Student: The target is a universal stress protein from Enterobacter: MYTNIIIPVEIFSDNPVKKELSSAQYFSNVNSGHVHLLAVIPDSVYQRAQKHFIDTKRLEKVLSTLATNRLAALTRRLVLPVGFVHRHIHFGSLHEAIRLLAMKKQADIVILNKNMDSRYPTQSEMELSFFLNDNEIPVLLL

The starting binder is a nanobody: DVQLQESGGGLVQAGGSLRLSCAASGSTYLLLVMGWWRQAPGKEREFVARILDRDDIGLADSVKGRFTISIDSAENTLALQMNRLKPEDTAVYYCFAIGFGEYWGQGTQVTVSS

Backbone model:
């Protein structure tokens, strides 16, 4: 149980995600679980950037680089064997990103911070979706 | 959240120069885009300049060659250097930023007399 653990990551915040990483470290140590760091970039950033004459391909490249760097920095804070930490970038809604990754990797837990900014999809919407669907995975809310 | 404060506006003669500044404060960890729009009396707001990730610069055609945009990384301050000013540059200049949200300053008046 808890062989694939998803941690959503905010790239527009310097939130240290300390509780989330500590929990994932614990579950991985106990169950040899893989940790999946998931950066989600909301579509609304493209709408705002386009109003200011920013090329979409250039914006995607910049955002992907920023997300990659953020995820790499967080990976260095985990003490796990090589190949046990995976980094994912999704453009779209947080709910969709978690659902797709969870299905693809058969994830058995998502770790969320109760202080996650409302600029991402709301925690209550995510919690409701995960609890109301028959095949939803557990959510650890920190 | 993010607060933007413009400064450096004022009255200048045609052909002169002016430097606008915009200081960002608050939750400024990742301000992806910063820039300037302007609004002349009785006209709609007009794009002036923006900078993406501190090095990808876009300028309106009407200001190319005259205006320069830059960011002071040490102070997280956006600057707009305006040279060879014309009366048609007269407007309220608004700083904007895009991070997770979209943020705007209250504007600074630039008046170019002939």
């Amino acid at each position: 149980m808890y062989t694939n653990i998803i941690i959503p990551v905010e790239i527009f915040s310097d939130n240290p995600v300390k509780k989330e990483l500590s929990s994932a470290q614990y579950f991985s140590n106990v169950n040899s679980g893989h940790v999946h760091l998931l950066a989600v970039i909301p579509d609304s950033v493209y709408q705002r950037a386009q109003k200011h004459f920013i090329d979409t391909k250039r914006l995607e490249k910049v955002l992907s680089t920023l997300a990659t760097n953020r995820l790499a920095a967080l990976t260095r804070r985990l003490v796990l064997p090589v190949g046990f930490v995976h980094r994912h970038i999704h453009f779209g809604s947080l709910h969709e990103a978690i659902r797709l990754l969870a299905m693809k990797k058969q994830a058995d837990i998502v770790i969320l911070n109760k202080n996650m900014d409302s600029r991402y999809p709301t925690q209550s919407e995510m919690e409701l979706s995960f609890f109301l669907n028959d095949n939803e995975i557990p959510v650890l809310l920190l | 959240d993010v607060q933007l404060q413009e400064s450096g506006g004022g009255l200048v003669q045609a052909g002169g120069s002016l430097r606008l500044s915009c200081a960002a404060s608050g939750s400024t960890y990742l301000l992806l885009v910063m820039g300037w729009w302007r609004q002349a009396p009785g006209k709609e707001r007009e794009f002036v300049a923006r900078i993406l990730d501190r090095d990808d610069i876009g300028l309106a055609d009407s200001v190319k060659g005259r205006f320069t945009i830059s960011i002071d990384s040490a102070e997280n301050t956006l600057a707009l250097q305006m040279n060879r000013l014309k009366p048609e540059d007269t407007a309220v200049y608004y700083c904007f930023a895009i991070g997770f949200g979209e943020y705007w300053g209250q504007g600074t008046q630039v008046t170019v007399s002939s």

Where do they meet?

Tutor: The structures and binding effects here are all computed, and none is measured. Numbering runs sequentially along each chain, without an antibody scheme.

The binder's CDR1 lies against a target loop at F12, S13 and D14 and reaches the helical leucines L59, L63 and L66. In CDR2, R50 hydrogen-bonds to the backbone of target F53, L52 and D53 touch target V62, and D56 forms a salt bridge with target R58. Framework residues W37 and W104 join F96, I98 and E102 of CDR3 around target H52.

Student: With that design as the baseline, what does F100→Q + E102→Q do?

Tutor: Predicted affinity is much lower. In the baseline, F100 rests against target F12, R119 and Y120, while E102 touches target R48 and hydrogen-bonds to H52. The mutant has no reliable pose, so it is only an inference that CDR3 misses the ring or the charge.

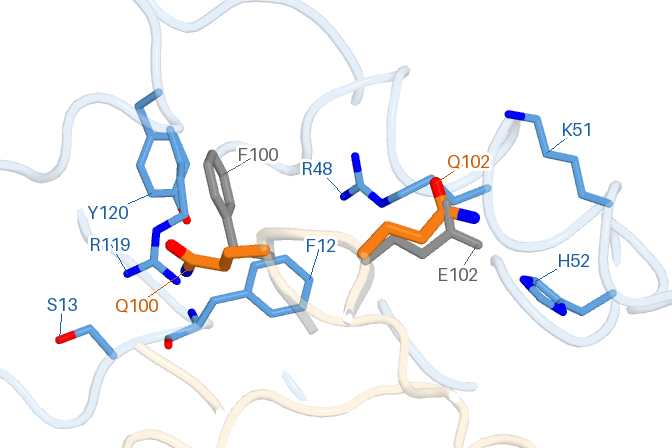
F100→Q + E102→Q overlaid on the baseline pose near target F12, R48 and H52, with old side chains gray, new ones orange and target residues blue. These views use one predicted model apiece and draw its polar contacts as dashes; the text follows the consensus of the predictions, so the two can differ.

Student: What about Y29→G + L52→Y + F96→Y?

Tutor: That is predicted to be severely damaging. Glycine removes the CDR1 ring lying along target F12, S13 and D14. The tyrosines add bulk where L52 meets target L59 and V62, and a hydroxyl where F96 meets target H52. The mutant cannot be placed confidently, and any of these could be responsible.

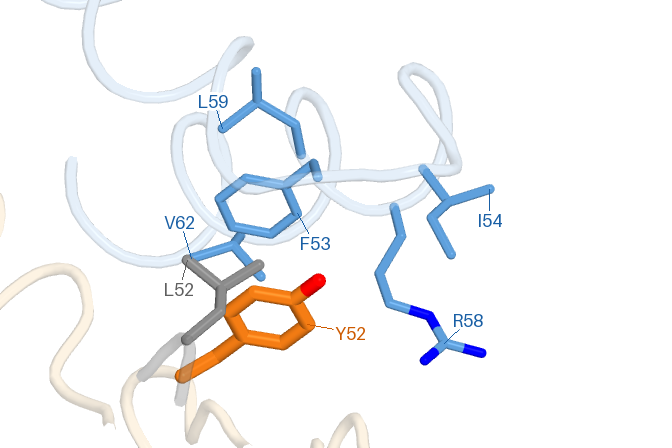
L52→Y near target R58, L59 and V62.

Student: And L52→H + F100→E + E102→D?

Tutor: Predicted affinity decreases sharply. Two hydrophobic side chains, facing target L59 and F12 respectively, become polar, and the shorter acid at 102 may not reach target H52. The new contacts are too uncertain to confirm that.

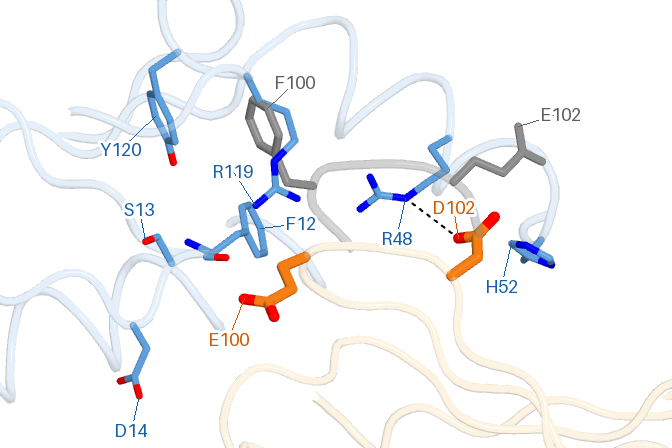
F100→E + E102→D near target F12, R48, H52 and R119.

Student: How does I98→Q + E102→K fare?

Tutor: Its predicted affinity is far lower. Both original CDR3 residues contact target R48 and H52. Glutamine makes that packing surface more polar, and lysine could repel the arginine, though no dependable pose is available to show it.

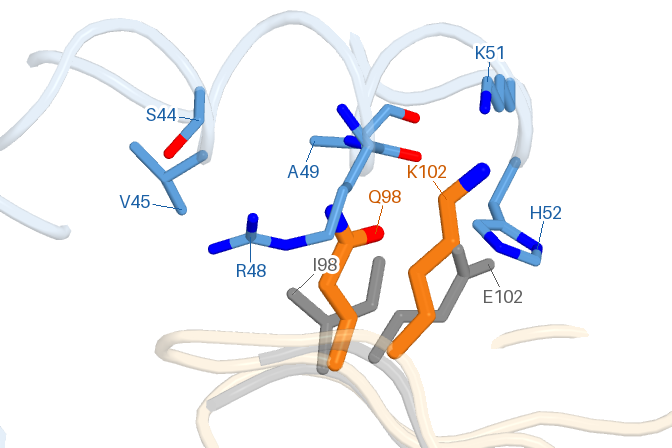
I98→Q + E102→K overlaid on the baseline pose beside target R48 and H52.

Student: What happens with Y29→F + L32→F + F100→E?

Tutor: Predicted affinity increases, and this mutant becomes the baseline. F29 keeps the same loop contacts without the hydroxyl. Where L32 touches target L59 and L63, F32 reaches F12, V45, L63 and L66, although binder L30 loses target L66. E100 still touches target F12 and gains a salt bridge to R119, despite the like charge of target D117 nearby. Broader hydrophobic packing and charge pairing are both plausible contributors.

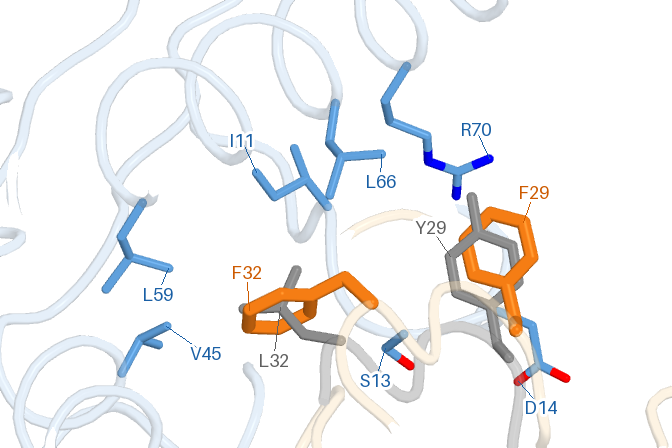
Y29→F + L32→F among target S13, D14, V45, L59 and L66.

Student: From there, what does D53→W + I98→H + E100→D do?

Tutor: It is predicted to be highly damaging. A bulky ring replaces the small acid beside target V62, a polar ring replaces isoleucine in CDR3, and the acid paired with target R119 shortens. Crowding or lost reach could matter, but the mutant's placement is unresolved.

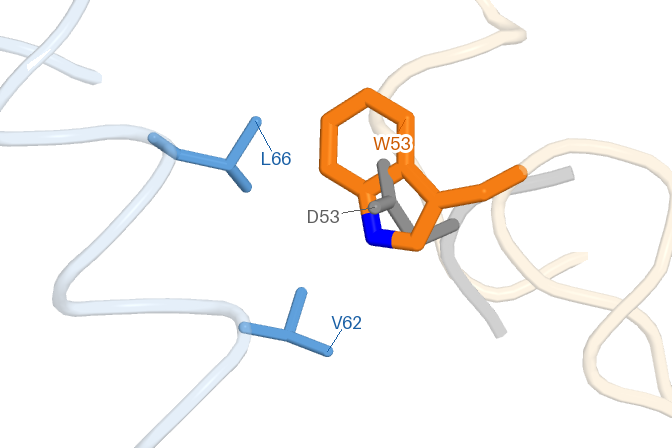
D53→W overlaid on the baseline pose by target V62 and L66.

Student: And L52→Y + F96→L?

Tutor: Predicted affinity decreases greatly. Binder position 52 trades target R58 and V62 for F53. L96 still touches target H52, but binder W37 loses both its packing and its hydrogen bond there, and V33 shifts from target I54 to F53. The changes seem to disturb the interface well beyond their own positions.

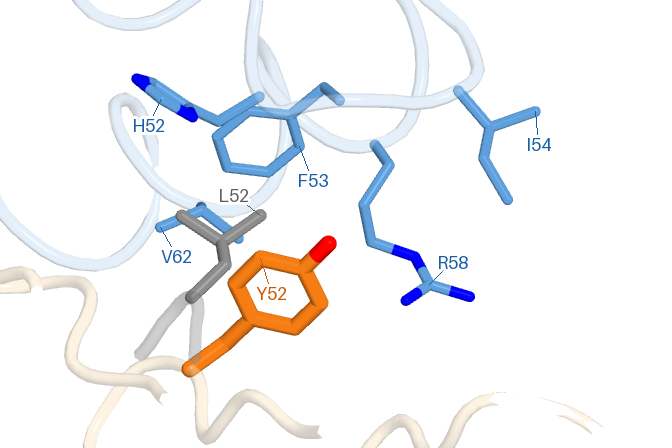
L52→Y with target H52, F53, R58 and V62.

Student: What about D56→E + F96→M + G101→A?

Tutor: Predicted affinity is lower. E56 keeps the salt bridge to target R58 but loses the packing against it, M96 still meets target H52, and A101 only grazes the target. Binder S27 even gains a hydrogen bond to target D14, so the contacts do not clearly explain the decline.

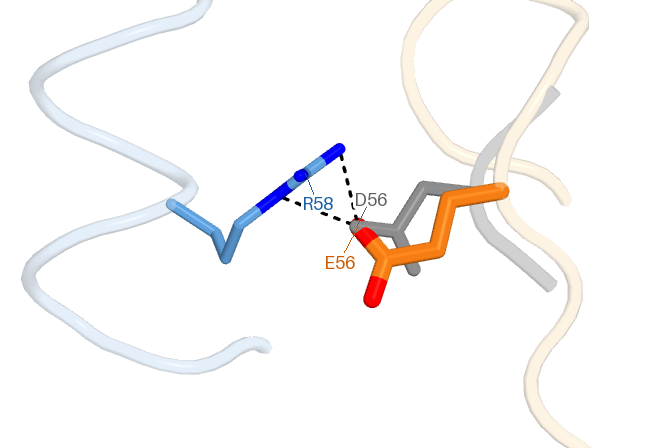
D56→E beside target R58.

Student: How does L30→G + G99→S compare?

Tutor: The pair is predicted to be advantageous and joins the baseline. In CDR1, glycine gives up leucine's packing against target I11 and F12. In CDR3, serine settles against target F12, which G99 only brushes. Trimming one loop may let the other fit better, but neither change is seen alone.

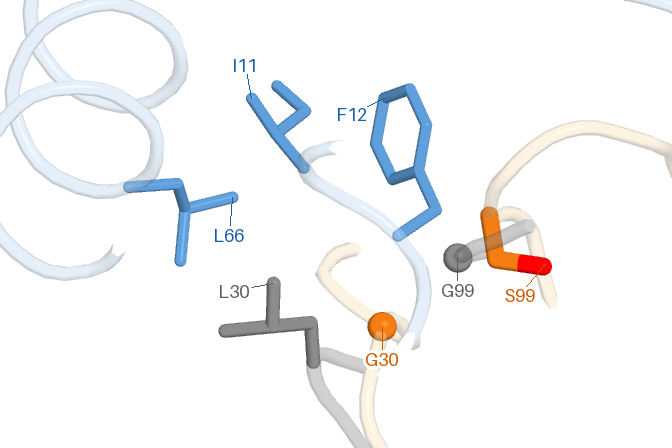
L30→G + G99→S around target I11, F12 and L66.

Student: What comes of D56→L + G101→F + Y103→W?

Tutor: Predicted affinity decreases. Leucine cannot form the salt bridge to target R58, and binder I98 loses target A49. The new CDR3 rings offer little in return: F101 only skims target R48, and W103 finds no lasting partner. The lost charge pair is a likely cost.

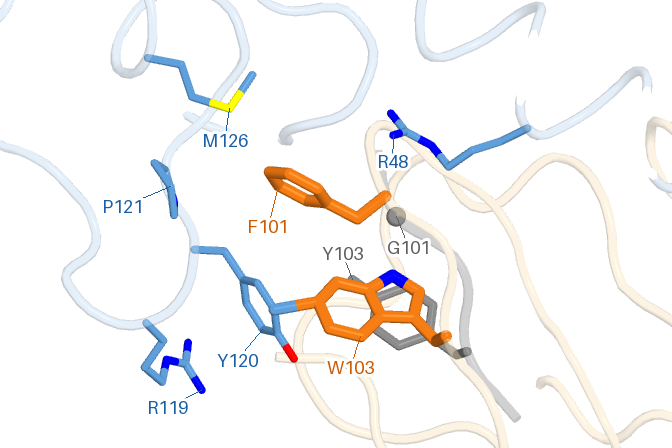
G101→F + Y103→W near target R48, R119 and Y120.

Student: And L52→Y + D53→V + F96→T?

Tutor: This mutant has much lower predicted affinity. Y52 leaves target R58, L59 and V62 for F53 and the backbone of H52. V53 and T96 lose their positions' contacts with target V62 and H52, respectively, and binder W37 loses its hydrogen bond to H52. New contacts gather around target F53 but apparently do not compensate.

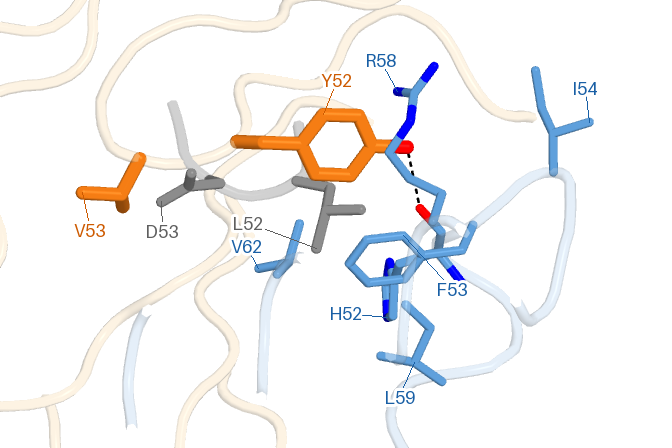
L52→Y + D53→V near target H52, F53, L59 and V62.

Student: What does F29→S + E100→R do?

Tutor: It is predicted to be tolerated, with essentially no change, so the baseline stays. S29 gives up target F12 and S13 but hydrogen-bonds to the backbone of D14. Like E100, R100 touches target F12 and makes a backbone hydrogen bond to R48, and it adds a salt bridge to target E10. The new polar contacts may offset the lost ring.

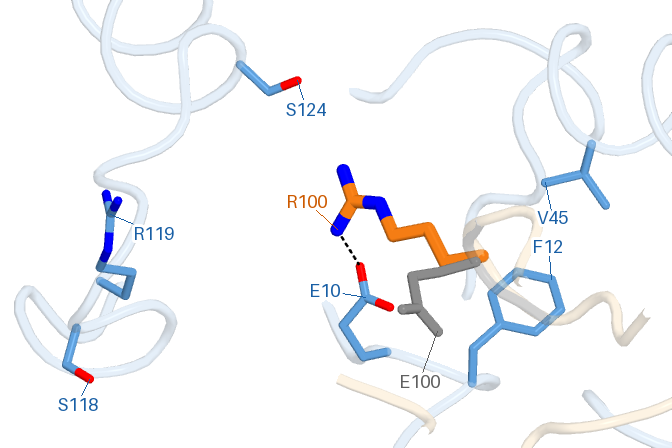
E100→R among target E10, F12 and R119.

Student: How about D53→I + D56→W + I98→Y?

Tutor: There is a large decrease in predicted affinity. CDR2 loses the acids that meet target V62 and R58, and tyrosine may be too big for isoleucine's place against target A49 and H52. Without a trustworthy pose, that remains conjecture.

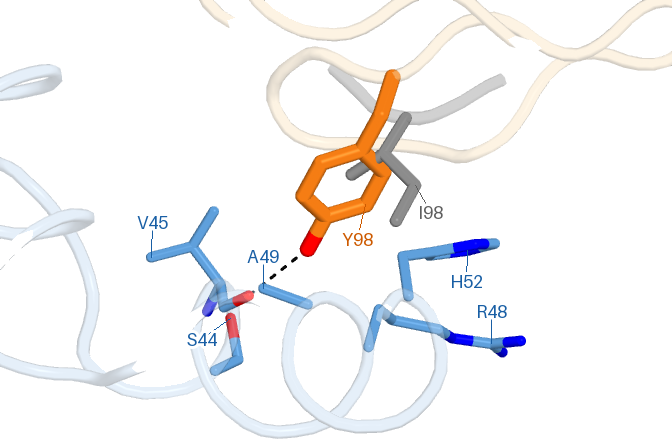
I98→Y beside target R48, A49 and H52.

Student: And F29→T + L52→F + S99→V?

Tutor: Together they are predicted to be very damaging. Both 29 and 99 touch target F12 in the baseline, and the branched replacements may fit poorly there. Phenylalanine is hydrophobic like L52, but may be the wrong shape for target R58, L59 and V62. No convincing pose emerges to settle it.

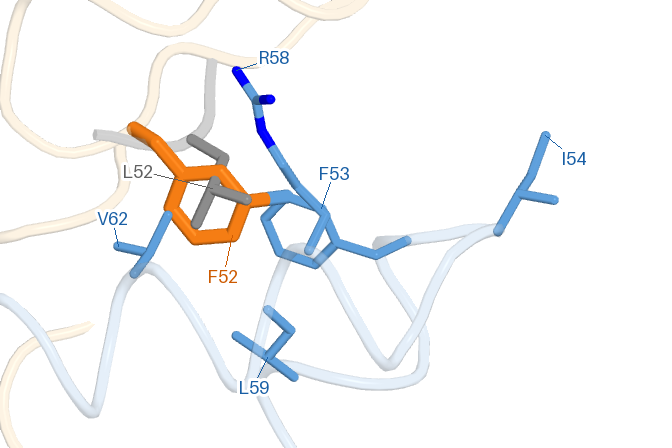
L52→F near target R58, L59 and V62.

Student: What happens with V33→A + I98→L + G101→L?

Tutor: Predicted affinity is higher, and all three changes enter the baseline. A33 largely withdraws from target I54, which binder L52 now touches. L98 keeps target A49 and H52, L101 only brushes target R48, and binder F32 loses target L66. Subtle repacking is possible, but the contacts show no obvious cause.

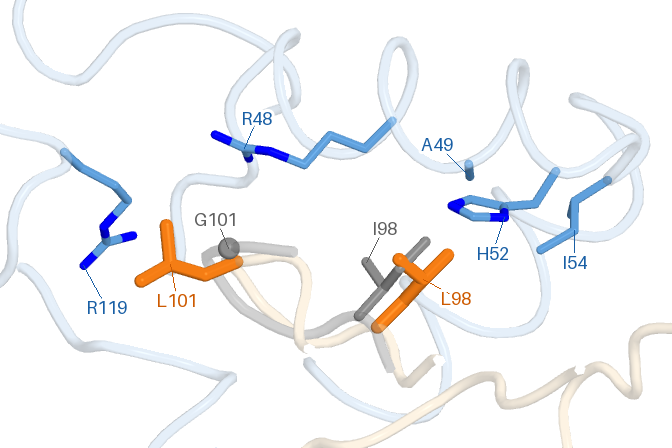
I98→L + G101→L near target R48, A49 and H52.

Student: What about R50→T + F96→T + E102→Q?

Tutor: Predicted affinity is far lower. T50 loses arginine's hydrogen bond to the backbone of target F53 and most of its contact with I54. T96 and Q102 still meet target H52, with Q102 keeping the hydrogen bond, while binder D53 and L98 lose target V62 and A49, respectively. Losing R50 is a reasonable suspect, though it cannot be separated from the other changes.

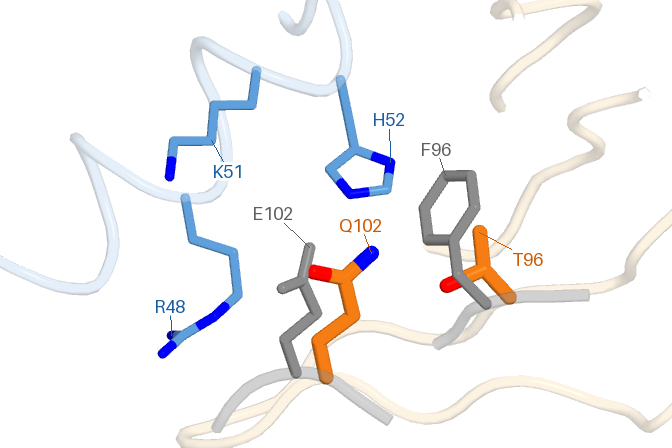
F96→T + E102→Q beside target R48, K51 and H52.

Student: Which design is best overall?

Tutor: It carries Y29→F + L30→G + L32→F + V33→A + I98→L + G99→S + F100→E + G101→L. Its interface is modelled with confidence, and its predicted affinity is much higher than the starting design's.

Its sequence is: DVQLQESGGGLVQAGGSLRLSCAASGSTFGLFAMGWWRQAPGKEREFVARILDRDDIGLADSVKGRFTISIDSAENTLALQMNRLKPEDTAVYYCFALSELEYWGQGTQVTVSS

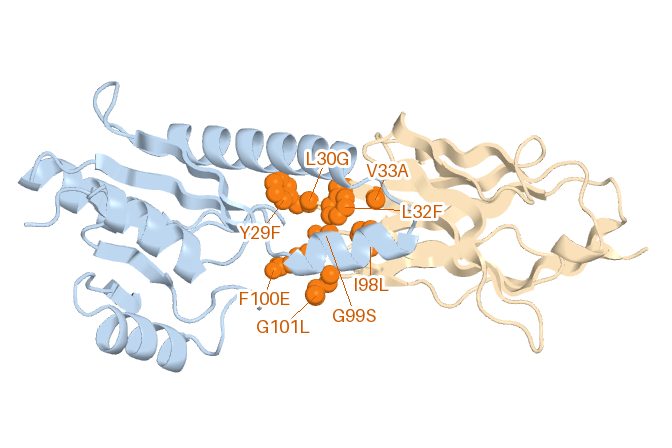
The final complex, with the target pale blue, the binder pale orange and side chains that differ from the start as orange spheres.

Student: So what does this target want from a binder?

Tutor: The predictions favor enclosing target H52 with the binder's aromatic W37, F96 and W104, an aliphatic residue at 98, and hydrogen bonds from W37 and E102. Beside it, binder F47 and R50 hold target F53. Along the target helix bearing R58 and V62, they favor leucine at binder position 52 and aspartates at 53 and 56, the latter supplying a salt bridge.

Around target F12, the favored combination is phenylalanine at binder positions 29 and 32, with small residues at 30 and 99. Positions 29 and 100 allow some variety, and 100 can find a partner for either charge.

The predictions argue against rings at binder position 52, polar or aromatic residues at 98, and replacing R50, D53, D56, F96 or E102. Every mutant combines several changes, so these are patterns rather than isolated effects. They favor preserving the CDR2 contacts and the aromatic enclosure of target H52 while refining the packing of CDR1 and CDR3.